# Variants of a minibinder against a polymerase nucleotidyl transferase domain-containing protein

The target was a polymerase nucleotidyl transferase domain-containing protein.

Target sequence: MPDKGLGRKDIEDILHELKAGLRALYGERLVSVILYGSYARGEATDDSDIDVAVVLKGEVAPGREIDRMLDVTTDLSLEHNTLVGVIPVSVDALEKRNSPLLMNLRREGMSL

Starting binder sequence: MTNEERLERKEKKIAKLTKEFFKAIDEFKQAGKSKKDLKKKGKKVEDTFDELMEAILNKYNLVVVIIIEKKRNQ

Backbone model:
């Protein structure tokens, strides 16, 4: 069945599960998990992805980090029948860069 | 929505953002002498590139989910 747009509790449960799985992978390197995009803006529909920035200490190679997170994000995506899409972000980038993503994270992001 | 439909939407977004990126490059190449104009158009190139890269990574997330799902269902 297609999703009807997940509620706030469902999103919070997914993000807590994601954070727990990523904590196991990254340990202290994991700084935060930040919801952004349509769910963070309250504009989500049945068709919306769950967009998540994963904030990591140290150097971040996006493809490698996404590959490392794959089992966790895939399990959640299949369990909830929606894409849990992750974008890794370094702490340094979050502090210094002004890309559209980073400005949206600062403006609308919901940290857990 | 099916994963095929999600994938089509992501491909359309990438095509749109690719077009916007190349447009921003053309406008930057044609920028006037003003430092302010050059900085504005350069920022636009950077922003459209970052948006395009984000969309590509988002599609990658989905493609991998599809591949893993198929392998798990063997």
């Amino acid at each position: 069945m297609p999703d009807k747009g997940l509620g706030r509790k469902d999103i919070e449960d997914i993000l807590h599960e994601l954070k727990a799985g990523l904590r196991a992978l990254y340990g202290e390197r994991l700084v935060s998990v930040i919801l952004y995009g349509s769910y963070a803006r309250g504009e989500a529909t049945d068709d919306s992805d769950i967009d998540v920035a994963v904030v990591l200490k140290g150097e971040v190679a996006p493809g490698r980090e996404i590959d490392r997170m794959l089992d966790v994000t895939t399990d959640l995506s299949l369990e909830h029948n929606t894409l849990v899409g992750v974008i890794p972000v370094s702490v340094d980038a979050l502090e210094k860069r002004n890309s559209p993503l980073l400005m949206n994270l600062r403006r609308e992001g919901m940290s857990l | 929505m099916t994963n095929e439909e999600r994938l089509e939407r992501k491909e359309k977004k990438i095509a749109k953002l690719t077009k916007e990126f190349f447009k921003a490059i053309d406008e930057f190449k044609q920028a006037g002498k003003s430092k302010k104009d050059l900085k504005k158009k350069g920022k636009k190139v950077e922003d459209t590139f970052d948006e395009l890269m984000e969309a590509i990574l988002n599609k990658y997330n989905l493609v991998v989910v599809i591949i893993i799902e198929k392998k798990r269902n063997q």

All structures and binding outcomes described here were computed, and none was measured.

## Trial 1: Val65Ile

Val65, on the binder's second helix, rested against the target's helical residues Thr74, Ser77 and Leu78. Enlarging it to isoleucine was predicted to be damaging, so the starting design remained the reference, the best design so far. The variant could not be placed reliably on the target. The extra carbon may have crowded a close fit.

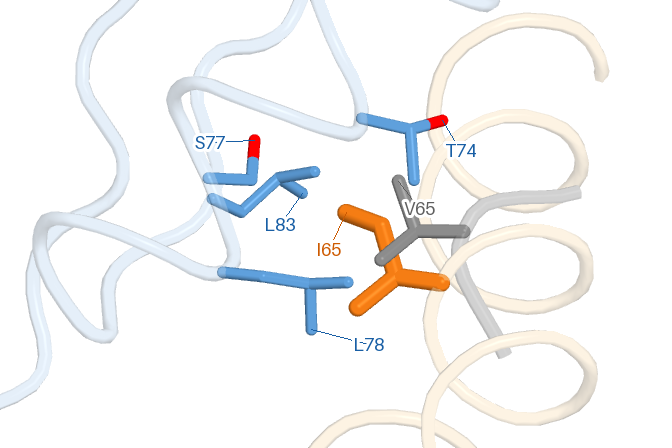
Val65Ile beside target Thr74, Ser77, Leu78 and Leu83, with the old side chain gray, the new one orange and target residues blue. Only one of the repeated predictions is pictured each time, with dashes for its possible hydrogen bonds; the text follows the consensus of the predictions, so the two can differ.

## Trial 2: Arg6His

On the binder's first helix, Arg6 formed a hydrogen bond to the backbone of target Asn81, in a loop. The prediction for histidine was damaging, and arginine stayed. No dependable bound structure emerged, but histidine is shorter and usually uncharged, so it plausibly lacked the reach or charge that suited this site.

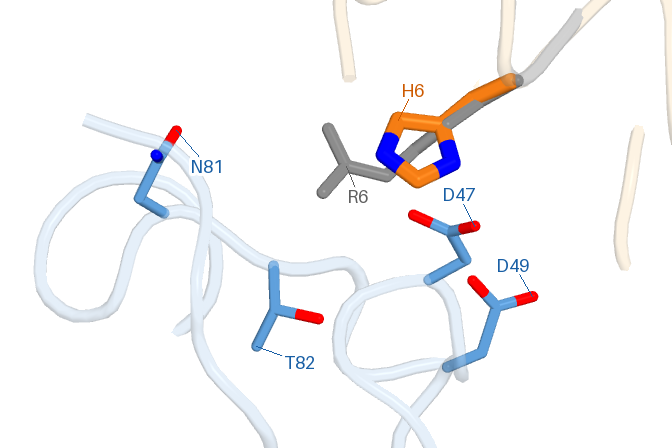
Arg6His laid onto the earlier design's pose, near target Asp47, Asp49, Asn81 and Thr82.

## Trial 3: Arg72Tyr

Arg72, near the end of the binder's second helix, made a salt bridge with target Asp75. Tyrosine in its place was predicted to be damaging and was not kept. The variant's position on the target was uncertain. A neutral ring cannot form a salt bridge, which was a possible cause.

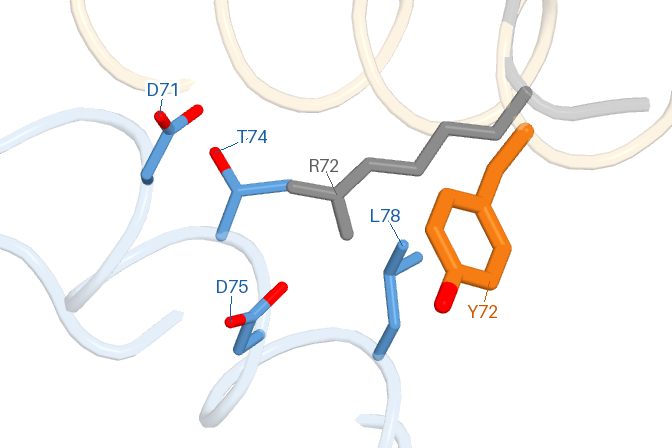
Arg72Tyr overlaid on the earlier design's pose, with target Asp71, Thr74, Asp75 and Leu78.

## Trial 4: Asp47Ile

The binder's Asp47, on the second helix, lay against target Pro100. Exchanging it for isoleucine was predicted to be damaging, leaving the reference unchanged. A hydrophobic side chain might seem a natural partner for proline, and without a trustworthy bound structure the result went unexplained.

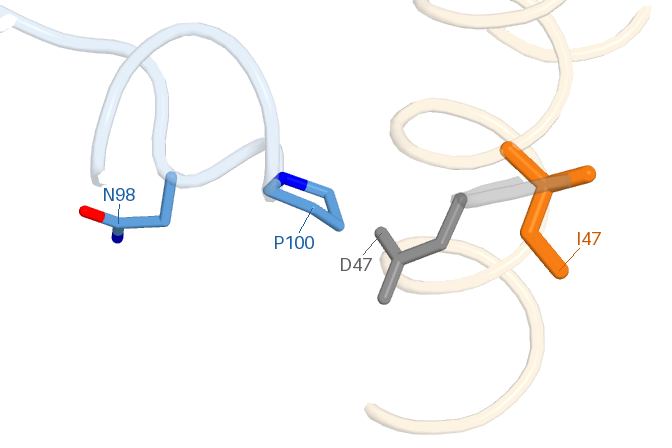
Binder edit Asp47Ile next to target Asn98 and Pro100.

## Trial 5: Ile68Ala

Ile68, on the binder's second helix, leaned on target Thr74. Trimming it to alanine was predicted to be strongly advantageous, and this variant became the reference.

Although smaller, Ala68 touched both Leu70 and Thr74 of the target. Binder Tyr60 gained packing against target Asp67, and binder Asn61 against target Ile66 and Val86, while binder Val65 lost its contacts with target Thr74, Ser77 and Leu78. The bulky isoleucine had probably propped the two helices apart, and a methyl group let them settle together.

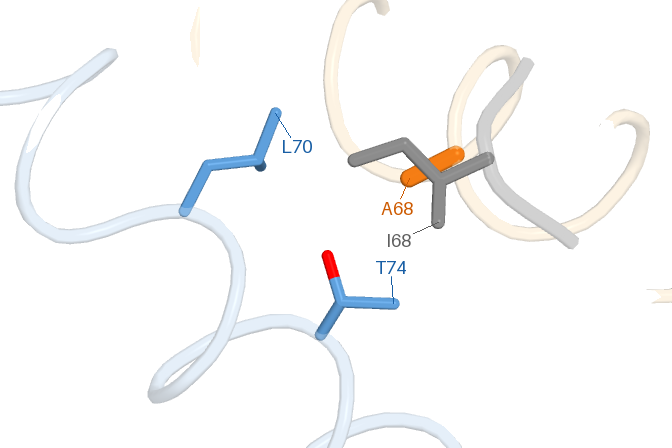
Ile68Ala with target Leu70 and Thr74.

## Trial 6: Lys10Phe

Lys10, on the binder's first helix, formed a salt bridge with the target's loop residue Asp49. Phenylalanine here was predicted to be severely damaging and was dropped.

The ring lay on target Leu83, and binder Arg6 took over the bridge to Asp49. Packing along the second helix also shifted, with binder Asn61 losing target Ile66 and Gly85. The new hydrophobic contact apparently could not make up for lysine's charge pair.

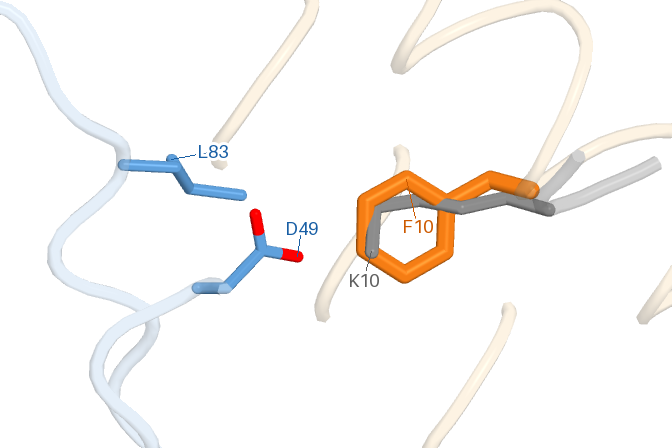
Lys10Phe near target Asp49 and Leu83.

## Trial 7: Arg72Val

In the current reference, binder Arg72 paired with target Asp75, hydrogen-bonded to the backbone of Asp71 and lay along Thr74 and Leu78. The change to valine was predicted to be highly damaging, so the reference stood. Val72 kept no consistent contact with the target, and the packing that binder Tyr60 and Asn61 had gained in trial 5 disappeared. A short, neutral side chain probably could not steady this end of the helix.

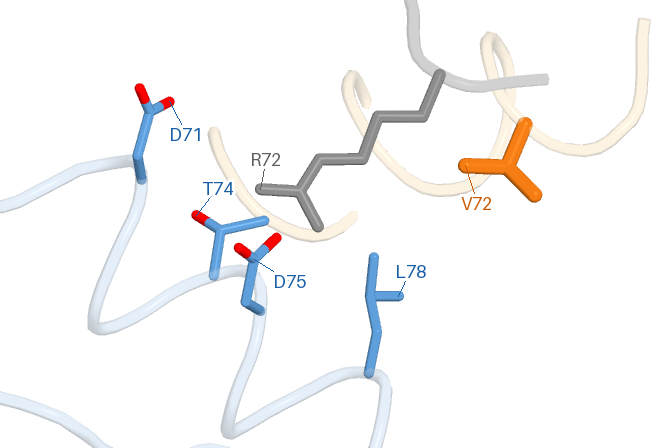
Arg72Val with target Asp71, Thr74, Asp75 and Leu78.

## Trial 8: Val65Ala

Binder Val65 now sat against Leu83, on a target strand. Shortening it to alanine was predicted to be very damaging, and valine was retained. Ala65 only grazed target Leu70 and Leu83, probably leaving a hydrophobic gap. Together with the isoleucine result in the starting design, this suggested a space suited to valine's size.

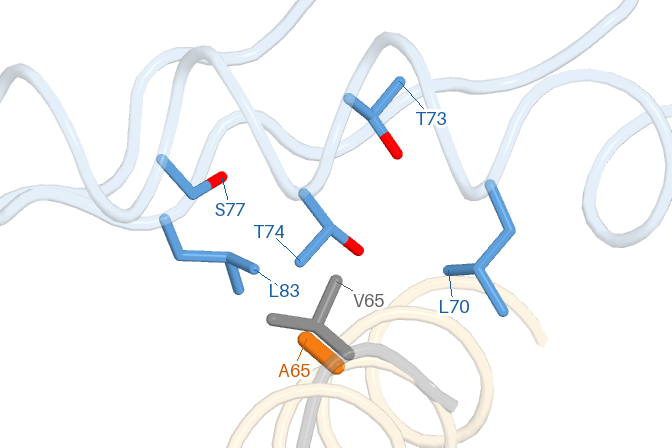
Val65Ala among target Leu70, Thr73, Thr74, Ser77 and Leu83.

## Trial 9: Arg6Asn

Binder Arg6 made only glancing contact with target Asn81 and Thr82 in this reference. Asparagine came out as strongly damaging in the prediction and was not adopted.

Asn6 hydrogen-bonded to target Asp49, and binder Arg9 gained a salt bridge to the same residue, so the contacts did not explain the loss. As with histidine, giving up a long, positive side chain near an acidic loop may have mattered.

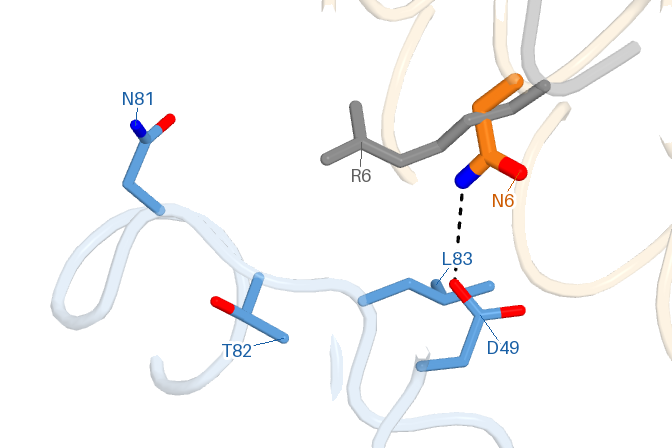
Arg6Asn beside target Asp49, Asn81, Thr82 and Leu83.

## Trial 10: Asn58Tyr + Glu69Lys

On the binder's second helix, Asn58 brushed target Tyr36 and Ile87, while Glu69 rested on target Leu78. Together, the edits were predicted to be severely damaging, and neither was carried forward.

Tyr58 hydrogen-bonded to target Tyr36 and Asp51 and pressed against Asp51, Gly85 and Ile87. Lys69 still touched target Leu78, but binder Tyr60 and Asn61 lost the packing gained in trial 5. The large ring may have displaced the helix, or the charge reversal may have been unfavorable; the trial could not separate the two.

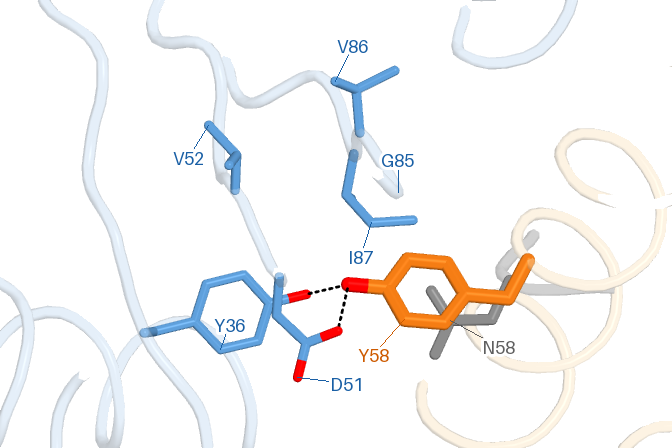
Asn58Tyr with target Tyr36, Asp51, Gly85 and Ile87.

## Trial 11: Lys10Val

This edit put a small, branched side chain in place of binder Lys10, the salt-bridge partner of target Asp49. It was predicted to be very damaging, and lysine stayed. No reliable binding arrangement was found. Since large and small hydrophobic replacements both fared badly, the missing charge was the likeliest shared cause.

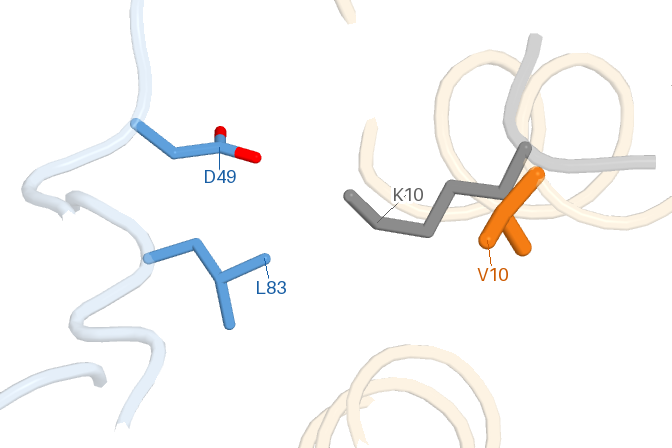
Lys10Val near target Asp49 and Leu83.

## Trial 12: Glu51Asn + Asn61Gln

On the binder's second helix, Glu51 lay against target Pro100. Binder Asn61 touched target Ile66, Gly85 and Val86 and hydrogen-bonded to the Val86 backbone. The pair of edits was predicted to be advantageous, and both entered the reference.

Gln61 kept the backbone bond and the contacts with Ile66 and Val86, while Asn51 only skimmed Pro100. Binder Tyr60 gained target Leu70, and binder Val65 regained target Thr74 and Ser77, although packing on target Pro62, Ser99 and Leu101 was lost. The longer glutamine may have preserved the bond while the helix shifted, but neither edit was tested alone.

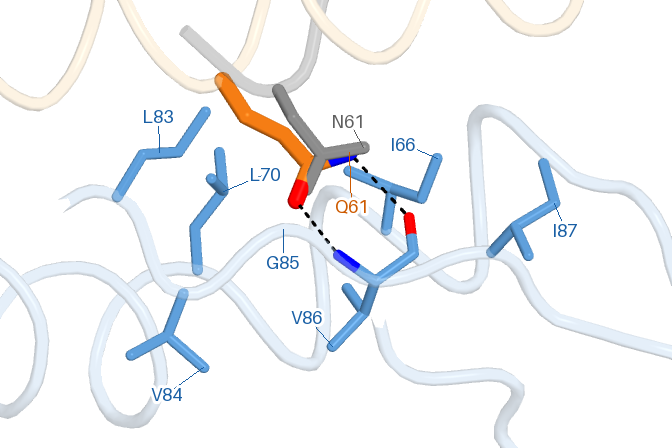
Asn61Gln among target Ile66, Leu70, Gly85 and Val86.

## Trial 13: Asn58Ile

Binder Asn58 now made only faint contact with target Asp49, Asp51, Leu83 and Gly85. Isoleucine was predicted to be advantageous, making this variant the reference.

Ile58 settled on the target strand at Gly85 and Ile87. Binder Glu54 also reached Ile87, and binder Arg6 recovered its backbone bond to target Asn81 and lay against Thr82. Glycine has no side chain, so it probably left a shallow hollow that a medium-sized hydrophobic group could fill. The tyrosine in trial 10 may have been too large for it, though that trial included a second edit.

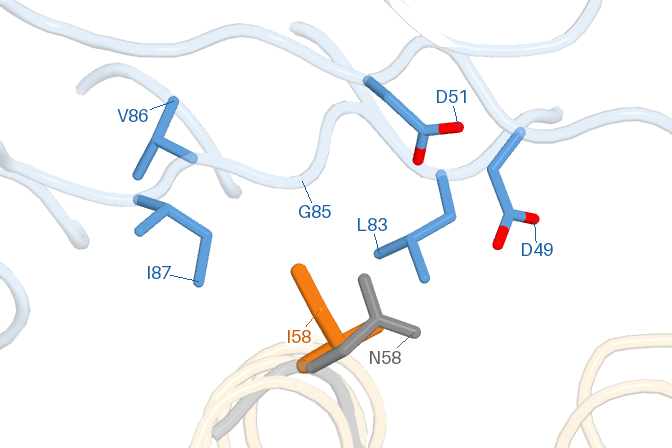
Asn58Ile with target Asp49, Asp51, Leu83, Gly85 and Ile87.

## Trial 14: Leu57Tyr + Val64Met

Along the binder's second helix, Leu57 contacted target Ile66 and Ile87, and Val64 contacted target Leu70. The two larger residues were predicted to be tolerated, with no clear gain, so the reference was kept. Tyr57 held on to Ile66 and exchanged Ile87 for target Pro62, while Met64 stayed on Leu70. Hydrophobic coverage seemed comparable, although opposing effects could have cancelled.

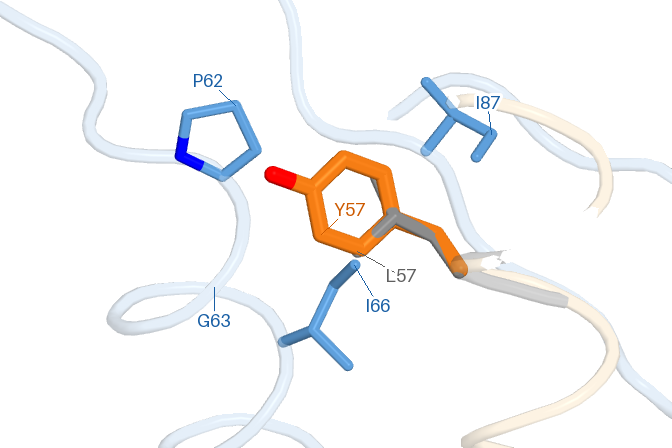
Leu57Tyr beside target Pro62, Gly63, Ile66 and Ile87.

## Trial 15: Asp50Gln

Asp50, on the binder's second helix, lightly touched the target's loop residues Arg97 and Ser99. The prediction for glutamine was neutral, and the edit was not carried forward.

Gln50 had no lasting target contact. Binder Glu46 formed a salt bridge with target Arg97, binder Asn51 lost target Pro100, and binder Glu54 traded its hydrogen bond to target Tyr36 for packing on Leu101. These gains and losses may have balanced.

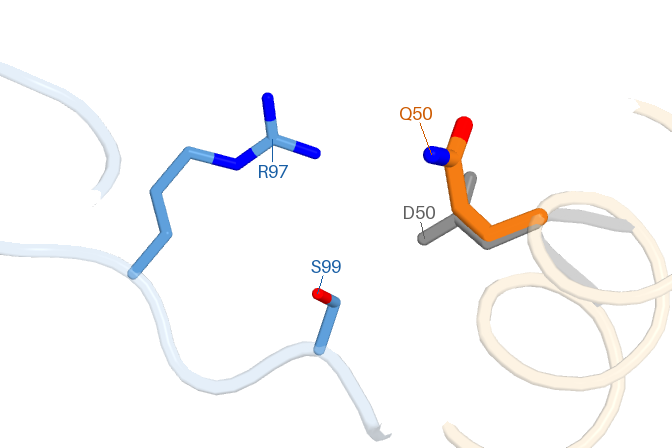
Asp50Gln near target Arg97 and Ser99.

## Trial 16: Arg72Lys

In this reference, binder Arg72 merely brushed target Leu78. Lysine was predicted to be tolerated, with essentially no change, and arginine was retained. Lys72 made the same light contact. Keeping a long, positive side chain may have sufficed, or the position may have mattered less than when tyrosine and valine were tried.

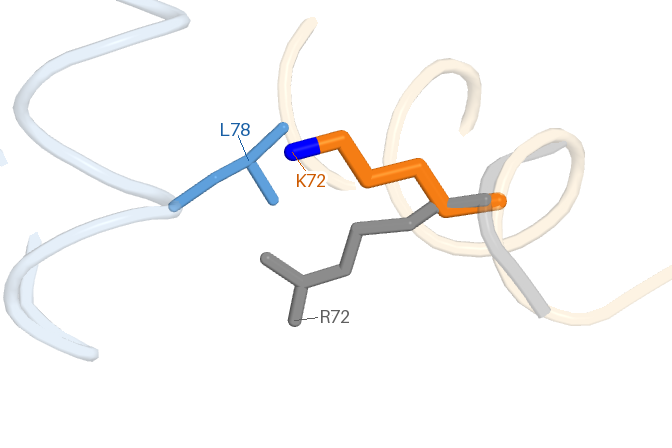
Arg72Lys next to target Leu78.

## The resulting design

The best design overall was the reference from trial 13, carrying Glu51Asn + Asn58Ile + Asn61Gln + Ile68Ala. Relative to the start, this combination was predicted to be strongly advantageous, and its interface was modelled with confidence.

Final binder sequence: MTNEERLERKEKKIAKLTKEFFKAIDEFKQAGKSKKDLKKKGKKVEDTFDNLMEAILIKYQLVVVIIAEKKRNQ

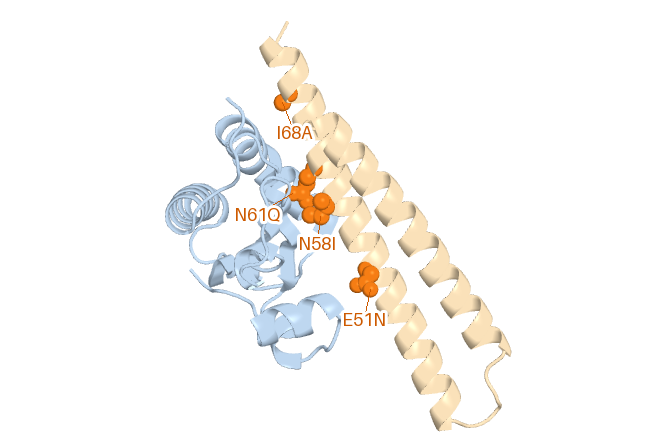
The whole final complex, with the target pale blue, the binder pale orange and side chains that differ from the start as orange spheres.

## What this target wants from a binder

The predictions favored a second helix fitted closely against the target's helical surface from Ile66 to Leu78 and its strand from Leu83 to Ile87. Side-chain size mattered: the preferred binder residues were a small alanine at 68, valine at 65 and a hydrophobic isoleucine at 58. An amide at 61 bonded to the backbone of target Val86, with glutamine favored in combination with binder Asn51. Binder Leu57, Tyr60 and Val64 covered target Ile66 and Leu70, and positions 57 and 64 accepted larger residues together.

Around this core, the predictions favored long, positive binder side chains: Lys10 for target Asp49, Arg6 for the Asn81 loop, and arginine or lysine at 72. They disfavored neutral replacements at those positions, isoleucine at binder positions 47 and 68, a larger or smaller residue at 65, and the pairing of Tyr58 with Lys69. Extra contacts at an edited position did not ensure a better predicted design, particularly when they came at the cost of a charge pair or of the packing around binder positions 60 and 61.